Designing a nanobody against Wphvirus Gp66

The target is Gp66 from Wphvirus, possibly a single domain of it: MSIRSVKVDNGKYEIRFNEQTGDLSVFRHGELWGNEVGNKFVLSVLHRIEELQEKEEELTKKLDEAVGLIDECTDAMDDVHLGGTTLYNEATDFVWNHNKQR

The starting binder is a nanobody of 124 residues: QVQLVESGGGLVQPGGSLRLSCAASGFTDSLKYMAWFRQAPGKEREGVSWLKVRRGRTTYVDSVKDRFTISRHNANNTVYLQMNMLKPEDTAIYYCAALKLYLNPSRIPYYDYWGQGTQVTVSS

The site is largely helical and strongly acidic, with target Asp64, Glu65, Asp71, Glu72, Asp75, Asp78 and Asp79 along one stretch and the aromatic ring of Trp96 nearby. In sequential numbering, rather than an antibody scheme, the binder's CDR2 directs Lys52, Arg54, Arg55 and Arg57 at the aspartates from 71 to 79. Tyr33 in CDR1 hydrogen bonds to target Asp71, while Asn104, Arg107 and Tyr110 in CDR3 surround target Asp64. All structures and outcomes here are computed predictions, and none has been checked by experiment.

The mutant T59L/P105R/S106K ranks lower than the starting design. All three original residues rest against target Trp96, and Pro105 also meets Val95. The binder now sits differently: Leu59 touches target Asp93 and Trp96, but Arg105 forms a salt bridge with Glu72, which Lys106 grazes. The added positive charges may draw CDR3 away from its hydrophobic patch.

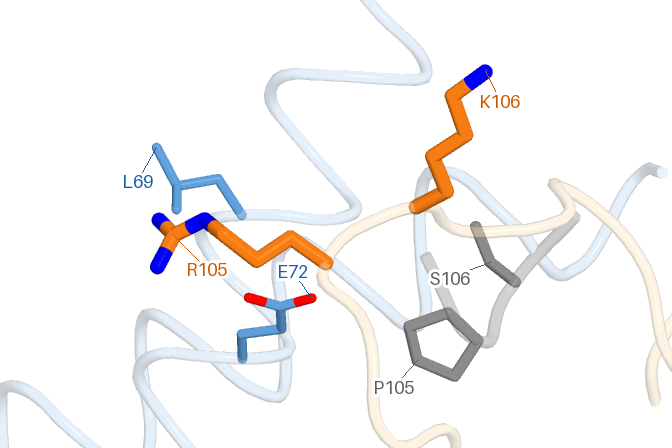
P105R and S106K near target Leu69 and Glu72, with the old binder laid onto the new pose, old side chains gray, new ones orange and target residues blue. Only one of the repeated predictions is pictured each time, with dashes for its possible hydrogen bonds; the text follows the consensus of the predictions, so the two can differ.

Y102D, in CDR3, comes out behind the starting design in the prediction. Tyr102 lies against target Glu72, whereas the aspartate mutant has no reliable placement. Removing a broad ring and bringing a carboxylate to an acidic surface could both contribute.

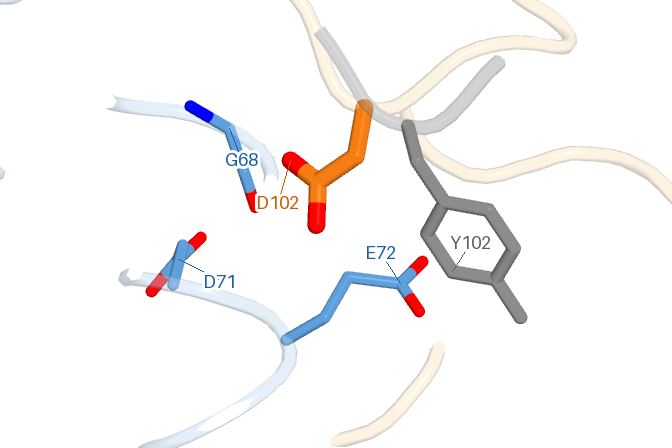
Y102D with target Gly68, Asp71 and Glu72.

L103F ranks level with the starting design and is not kept. Leucine and phenylalanine both lean on target Glu65, suggesting that this CDR3 position has room for a larger hydrophobic group but gains nothing from it.

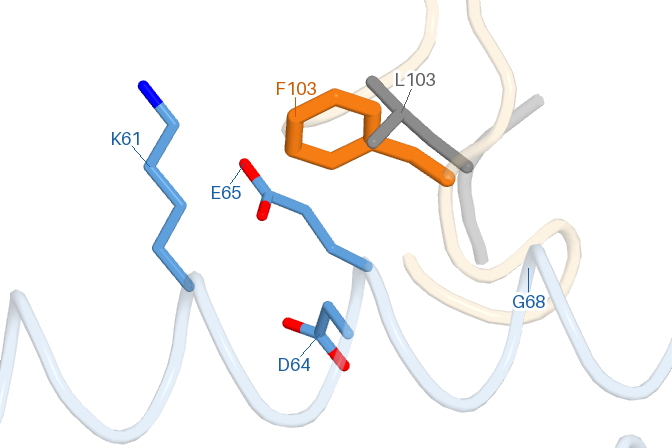
L103F with target Lys61, Asp64, Glu65 and Gly68.

W50V/K52A/L103Q is predicted to be very damaging. In the starting design, Trp50 contacts target Trp96, Leu103 contacts Glu65, and Lys52 forms salt bridges with Asp71 and Asp75 and a hydrogen bond with Thr74. The mutant cannot be placed with confidence. It gives up both hydrophobic bulk and a complementary charge, and their effects cannot be separated.

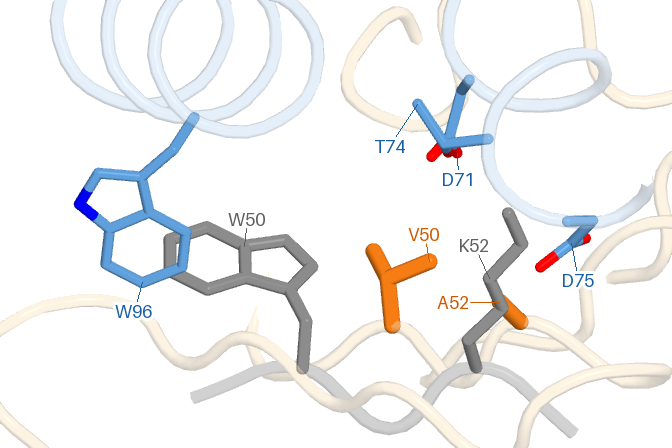
K52A and W50V with target Asp71, Thr74, Asp75 and Trp96.

With R57E/P105Q/R107K, the modelled interface deteriorates sharply. Binder Arg57 originally pairs with target Asp71, Asp75 and Asp78, Pro105 meets Val95 and Trp96, and Arg107 pairs with Asp64. No dependable arrangement remains. Reversing a charge amid aspartates is a plausible cause, though either CDR3 mutation may share the blame.

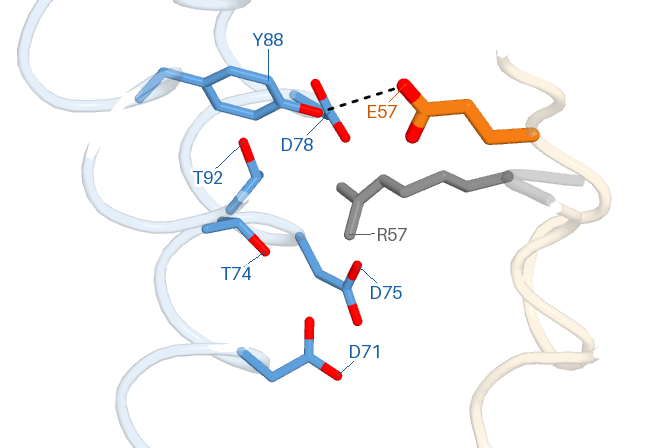
R57E with target Asp71, Thr74, Asp75, Asp78, Tyr88 and Thr92.

Y102N ranks far lower than the starting design. The ring that rests on target Glu72 is gone, and the binder's position becomes uncertain. Since neutral asparagine fares poorly as well as aspartate, charge repulsion cannot be the whole explanation, and the tyrosine itself probably matters.

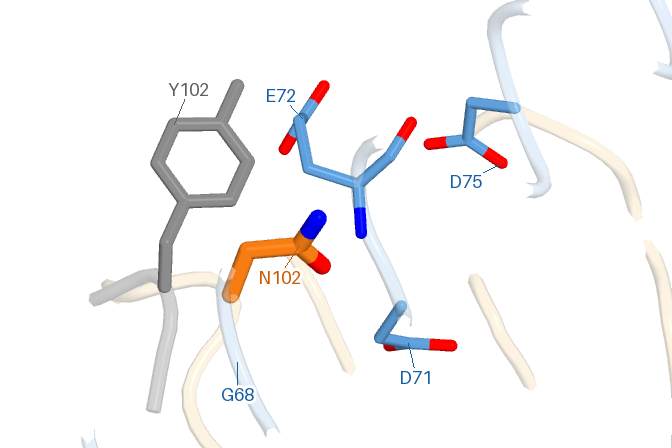
Y102N laid onto the earlier design's pose, with target Gly68, Asp71, Glu72 and Asp75.

R55Y is predicted to be tolerated, with no gain, so the starting design stays. Tyr55 retains the contact with target Asp78 and replaces the salt bridge to Asp79 with a hydrogen bond, while binder Arg57 loses its bridge to Asp71. The charge at position 55 appears dispensable.

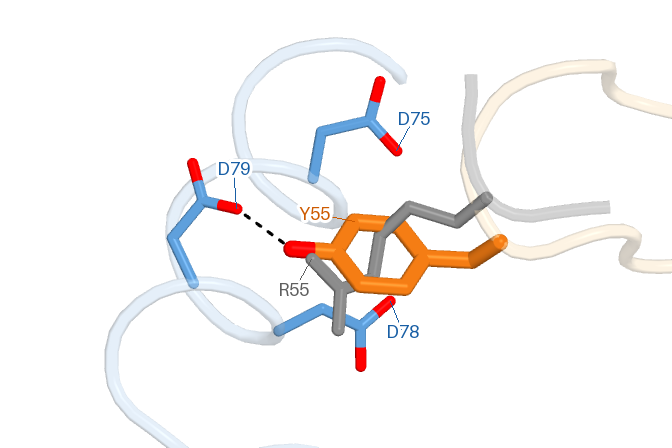
R55Y with target Asp75, Asp78 and Asp79.

R107L comes out far behind in the prediction. Arg107 lies against target Asp64 and forms a salt bridge with it. Leucine can offer neither charge nor side-chain hydrogen bonds, and the mutant finds no convincing placement. This single mutation suggests that the arginine helps anchor CDR3.

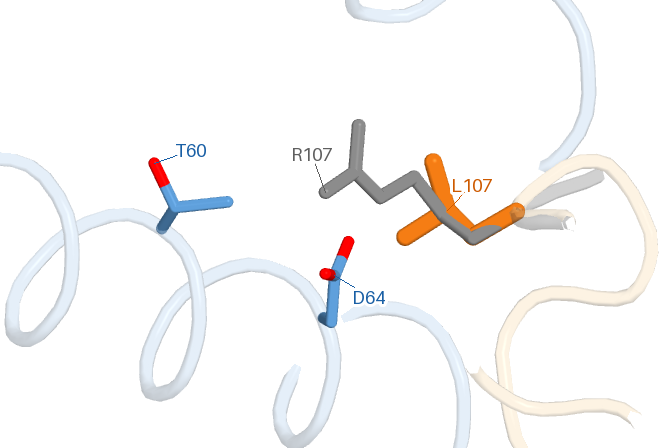
R107L laid onto the earlier design's pose, with target Thr60 and Asp64.

L101S ranks higher than the starting design and becomes the best design so far. Neither side chain at this CDR3 position makes a lasting target contact, but the binder shifts. Its Arg54 gains a salt bridge to target Asp78 and a hydrogen bond to the Asp75 backbone, and its Arg57 gains a bridge to Asp93. Binder Tyr33 no longer packs against Asp71 and Trp96, and Lys52 loses its bond to the Asp71 backbone. The benefit seems indirect, perhaps because a small polar residue lets the loop settle differently. Ser101 is carried forward.

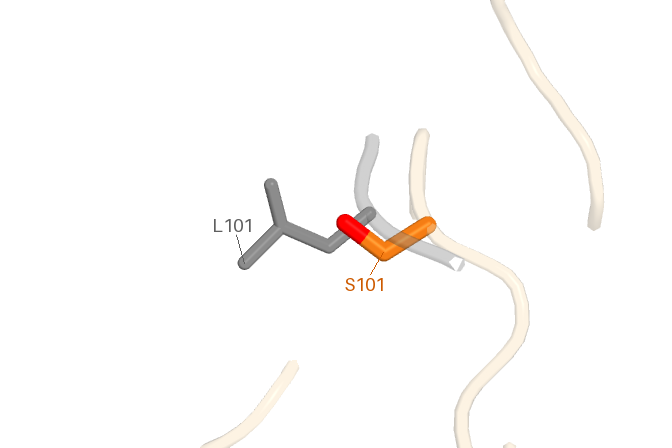
L101S, with no target residue near enough to be drawn.

K100T/S106P/R107Y ranks lower than the best design so far. Position 100 has no persistent target contact either way. Ser106 hydrogen bonds to the backbone of target Asn99 and Gln101, whereas proline only rests on Asn99. Tyr107 meets target Arg102 in place of the salt bridge to Asp64, and the CDR2 contacts reshuffle, with Arg54 losing its bridges to Asp75 and Asp78. Removing Arg107 is a likely contributor, given R107L.

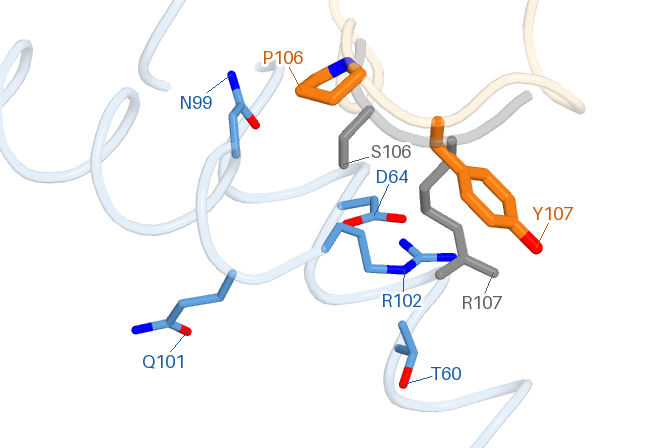
R107Y and S106P with target Thr60, Asp64, Asn99, Gln101 and Arg102.

For K52P/Y102R/S106Y, the prediction is severe damage. In the best design so far, Lys52 pairs with target Asp71 and Asp75, Ser106 bonds to the target backbone, and Tyr102 spans Gly68, Asp71, Glu72 and Asp75, hydrogen bonding to the last. The mutant has no trustworthy position. Proline removes a charge and may distort CDR2, while arginine may not reproduce the ring's flat fit.

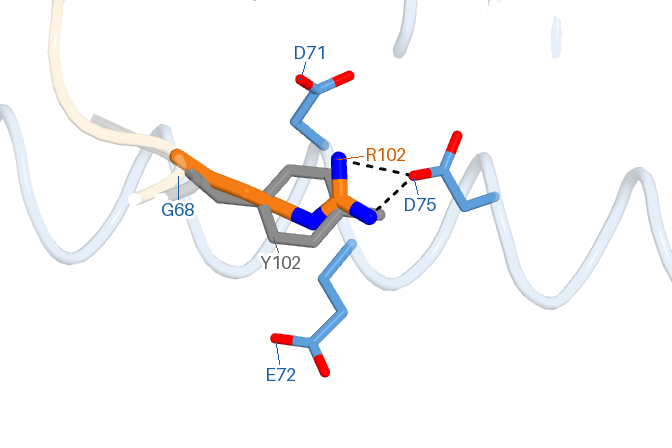
Y102R with target Gly68, Asp71, Glu72 and Asp75.

R55K/Y102R/R107N falls far behind the best design so far. Lysine preserves the charge with which Arg55 meets target Asp78, but the Tyr102 ring and the Arg107 charge facing Asp64 both disappear, and the complex is no longer modelled reliably. Earlier single mutations point to those two losses as the likelier causes.

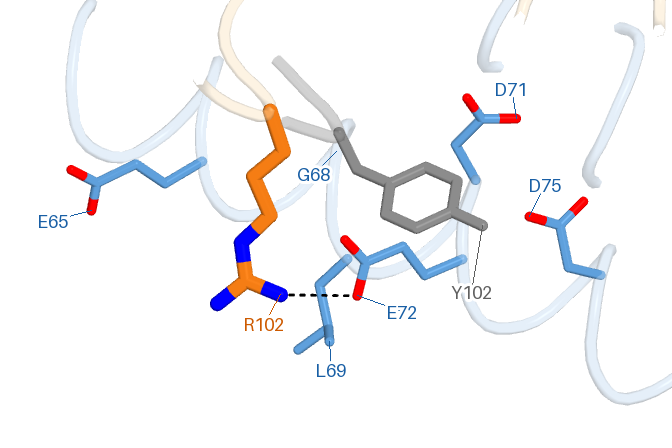
Y102R with target Glu65, Gly68, Leu69, Asp71, Glu72 and Asp75.

Under V53S/R55G/S106E, the modelled interface deteriorates greatly. Beforehand, Val53 has no stable target contact, Arg55 pairs with target Asp78, and Ser106 bonds to the backbone of Asn99 and Gln101. Afterwards the placement is unresolved. A more negative binder may suit this acidic target poorly, and Val53 may help shape CDR2.

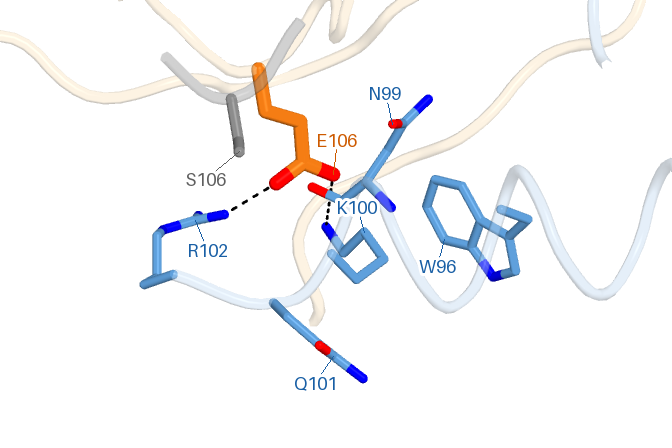
S106E with target Trp96, Asn99, Lys100, Gln101 and Arg102.

R55G/L103I/S106G comes out ahead in the prediction, and all three mutations join Ser101 in the best design so far. Gly55 gives up the bridge to target Asp78, Ile103 contacts Asp64 instead of Glu65, and Gly106 only brushes Asn99 and Arg102. Binder Thr59 trades packing against target Trp96 for a hydrogen bond to it and reaches Lys100, while Arg54 loses its bridge to Asp75. The glycines may let the loops seat more comfortably, although no mutation can be credited alone. Because R55G also occurs in the previous mutant, V53S or S106E more probably explains that result.

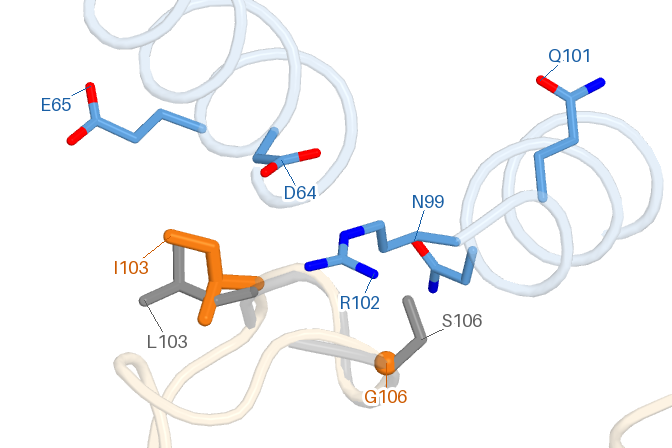
L103I and S106G with target Asp64, Glu65, Asn99, Gln101 and Arg102.

N104S/R107Y/Y110H ranks far below the best design so far. Asn104 and Tyr110 hydrogen bond to target Asp64, and Arg107 pairs with its charge. In the shifted mutant, Ser104 has no regular contact, Tyr107 scarcely reaches Asp64, and His110 lies against target Arg102. CDR2 also loses contacts with Asp78 and Trp96, suggesting that the grip on Asp64 helps position the whole binder.

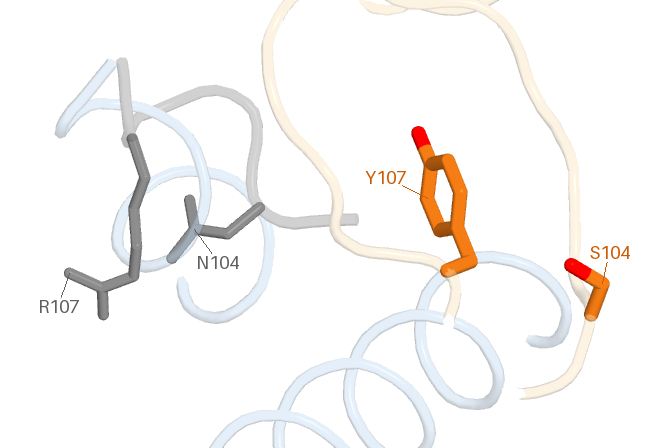
N104S and R107Y, with the old binder laid onto the new pose and no target residue near enough to be drawn.

Y33F/N104Q/P105L is predicted to be highly damaging. Phenylalanine lacks the hydroxyl that bonds to target Asp71, glutamine lengthens the side chain that bonds to Asp64, and leucine replaces the proline beside Asn99. With no credible arrangement for the mutant, the contacts cannot say which matters most.

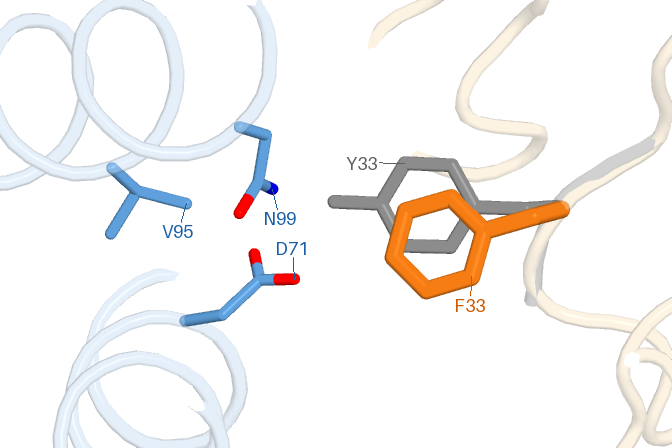
Y33F laid onto the earlier design's pose, with target Asp71, Val95 and Asn99.

K52R/N104S/Y110F ranks much lower than the best design so far. Arginine keeps the charge facing target Asp71 and Asp75 but is bulkier, serine shortens one hydrogen bonding partner of Asp64, and phenylalanine strips the hydroxyl from another. The binder's placement becomes doubtful. Conservative mutations may add up to a large loss where polar contacts need precise geometry.

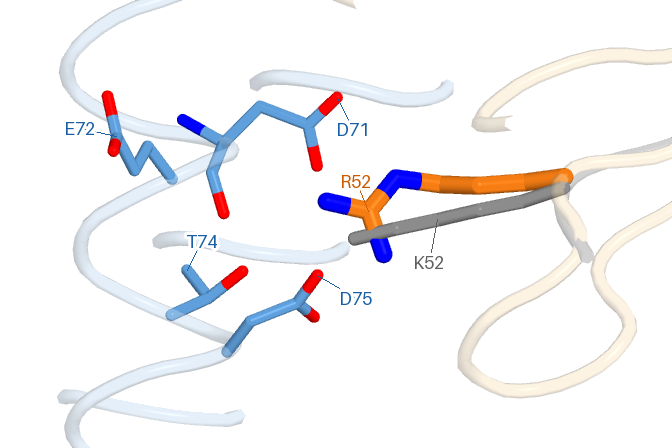
K52R laid onto the earlier design's pose, with target Asp71, Glu72, Thr74 and Asp75.

With T59I/G106D/R107M, the design comes out far behind in the prediction. Isoleucine lacks the hydroxyl of Thr59, which bonds to target Trp96, aspartate adds negative charge near Asn99 and Arg102, and methionine cannot form the bridge to Asp64. No secure placement emerges, consistent with a need for Arg107, though the other mutations may contribute.

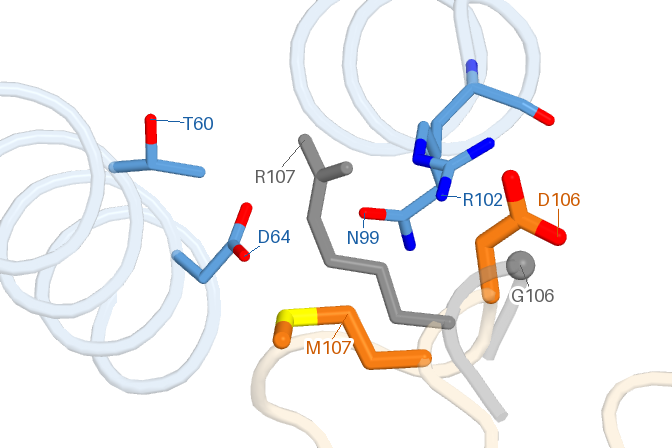
R107M and G106D laid onto the earlier design's pose, with target Thr60, Asp64, Asn99 and Arg102.

P105L makes the modelled interface deteriorate steeply. Pro105 rests on target Asn99, whereas Leu105 has no consistent contact and the binder adopts another orientation. Proline's constrained backbone probably holds CDR3 in shape, so this mutation could also account for the result of Y33F/N104Q/P105L.

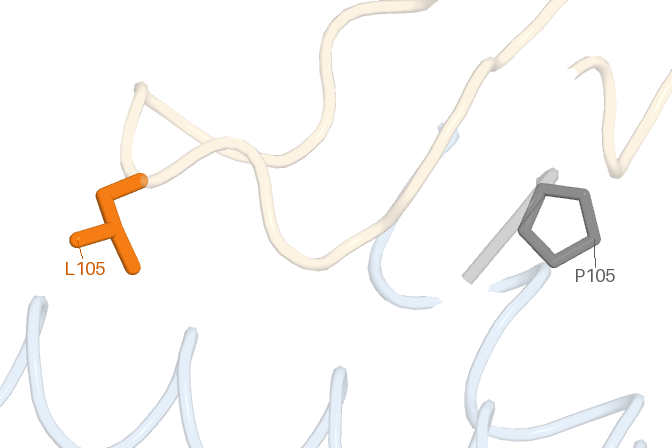
P105L, with the old binder laid onto the new pose and no target residue near enough to be drawn.

The best design overall is R55G/L101S/L103I/S106G, which ranks far above the start and has a moderately confident predicted interface: QVQLVESGGGLVQPGGSLRLSCAASGFTDSLKYMAWFRQAPGKEREGVSWLKVRGGRTTYVDSVKDRFTISRHNANNTVYLQMNMLKPEDTAIYYCAALKSYINPGRIPYYDYWGQGTQVTVSS

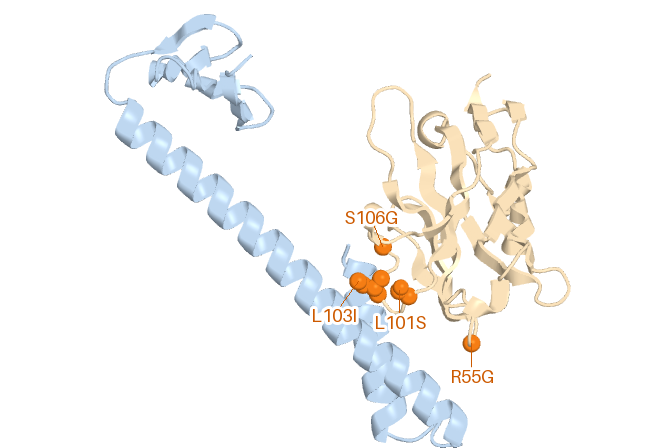
The whole final complex, with the target pale blue, the binder pale orange and side chains that differ from the start as orange spheres.

The predictions favor a binder that meets this target's aspartates with well-placed positive charges and hydrogen bond donors. In CDR3, that means Arg107, Asn104 and Tyr110 around target Asp64, the Tyr102 ring along the helix from Gly68 to Asp75, and Pro105 beside Asn99. Single mutations give the clearest support for Tyr102, Pro105 and Arg107. Elsewhere, binder Lys52 pairs with target Asp71 and Asp75, Arg54 with Asp78 and Asp79, and Arg57 with Asp93, while Tyr33 bonds to Asp71 and Thr58 and Thr59 bond to Trp96.

The predictions also favor serine over leucine at binder position 101, and accept glycine at 55 and 106 and several hydrophobic residues at 103. They disfavor removing the ring at 102, replacing the proline at 105 or stripping the polar partners from target Asp64. Every mutant that adds an acidic residue ranks lower, yet extra positive charge is no guarantee of a gain, and its position appears to matter more than its amount.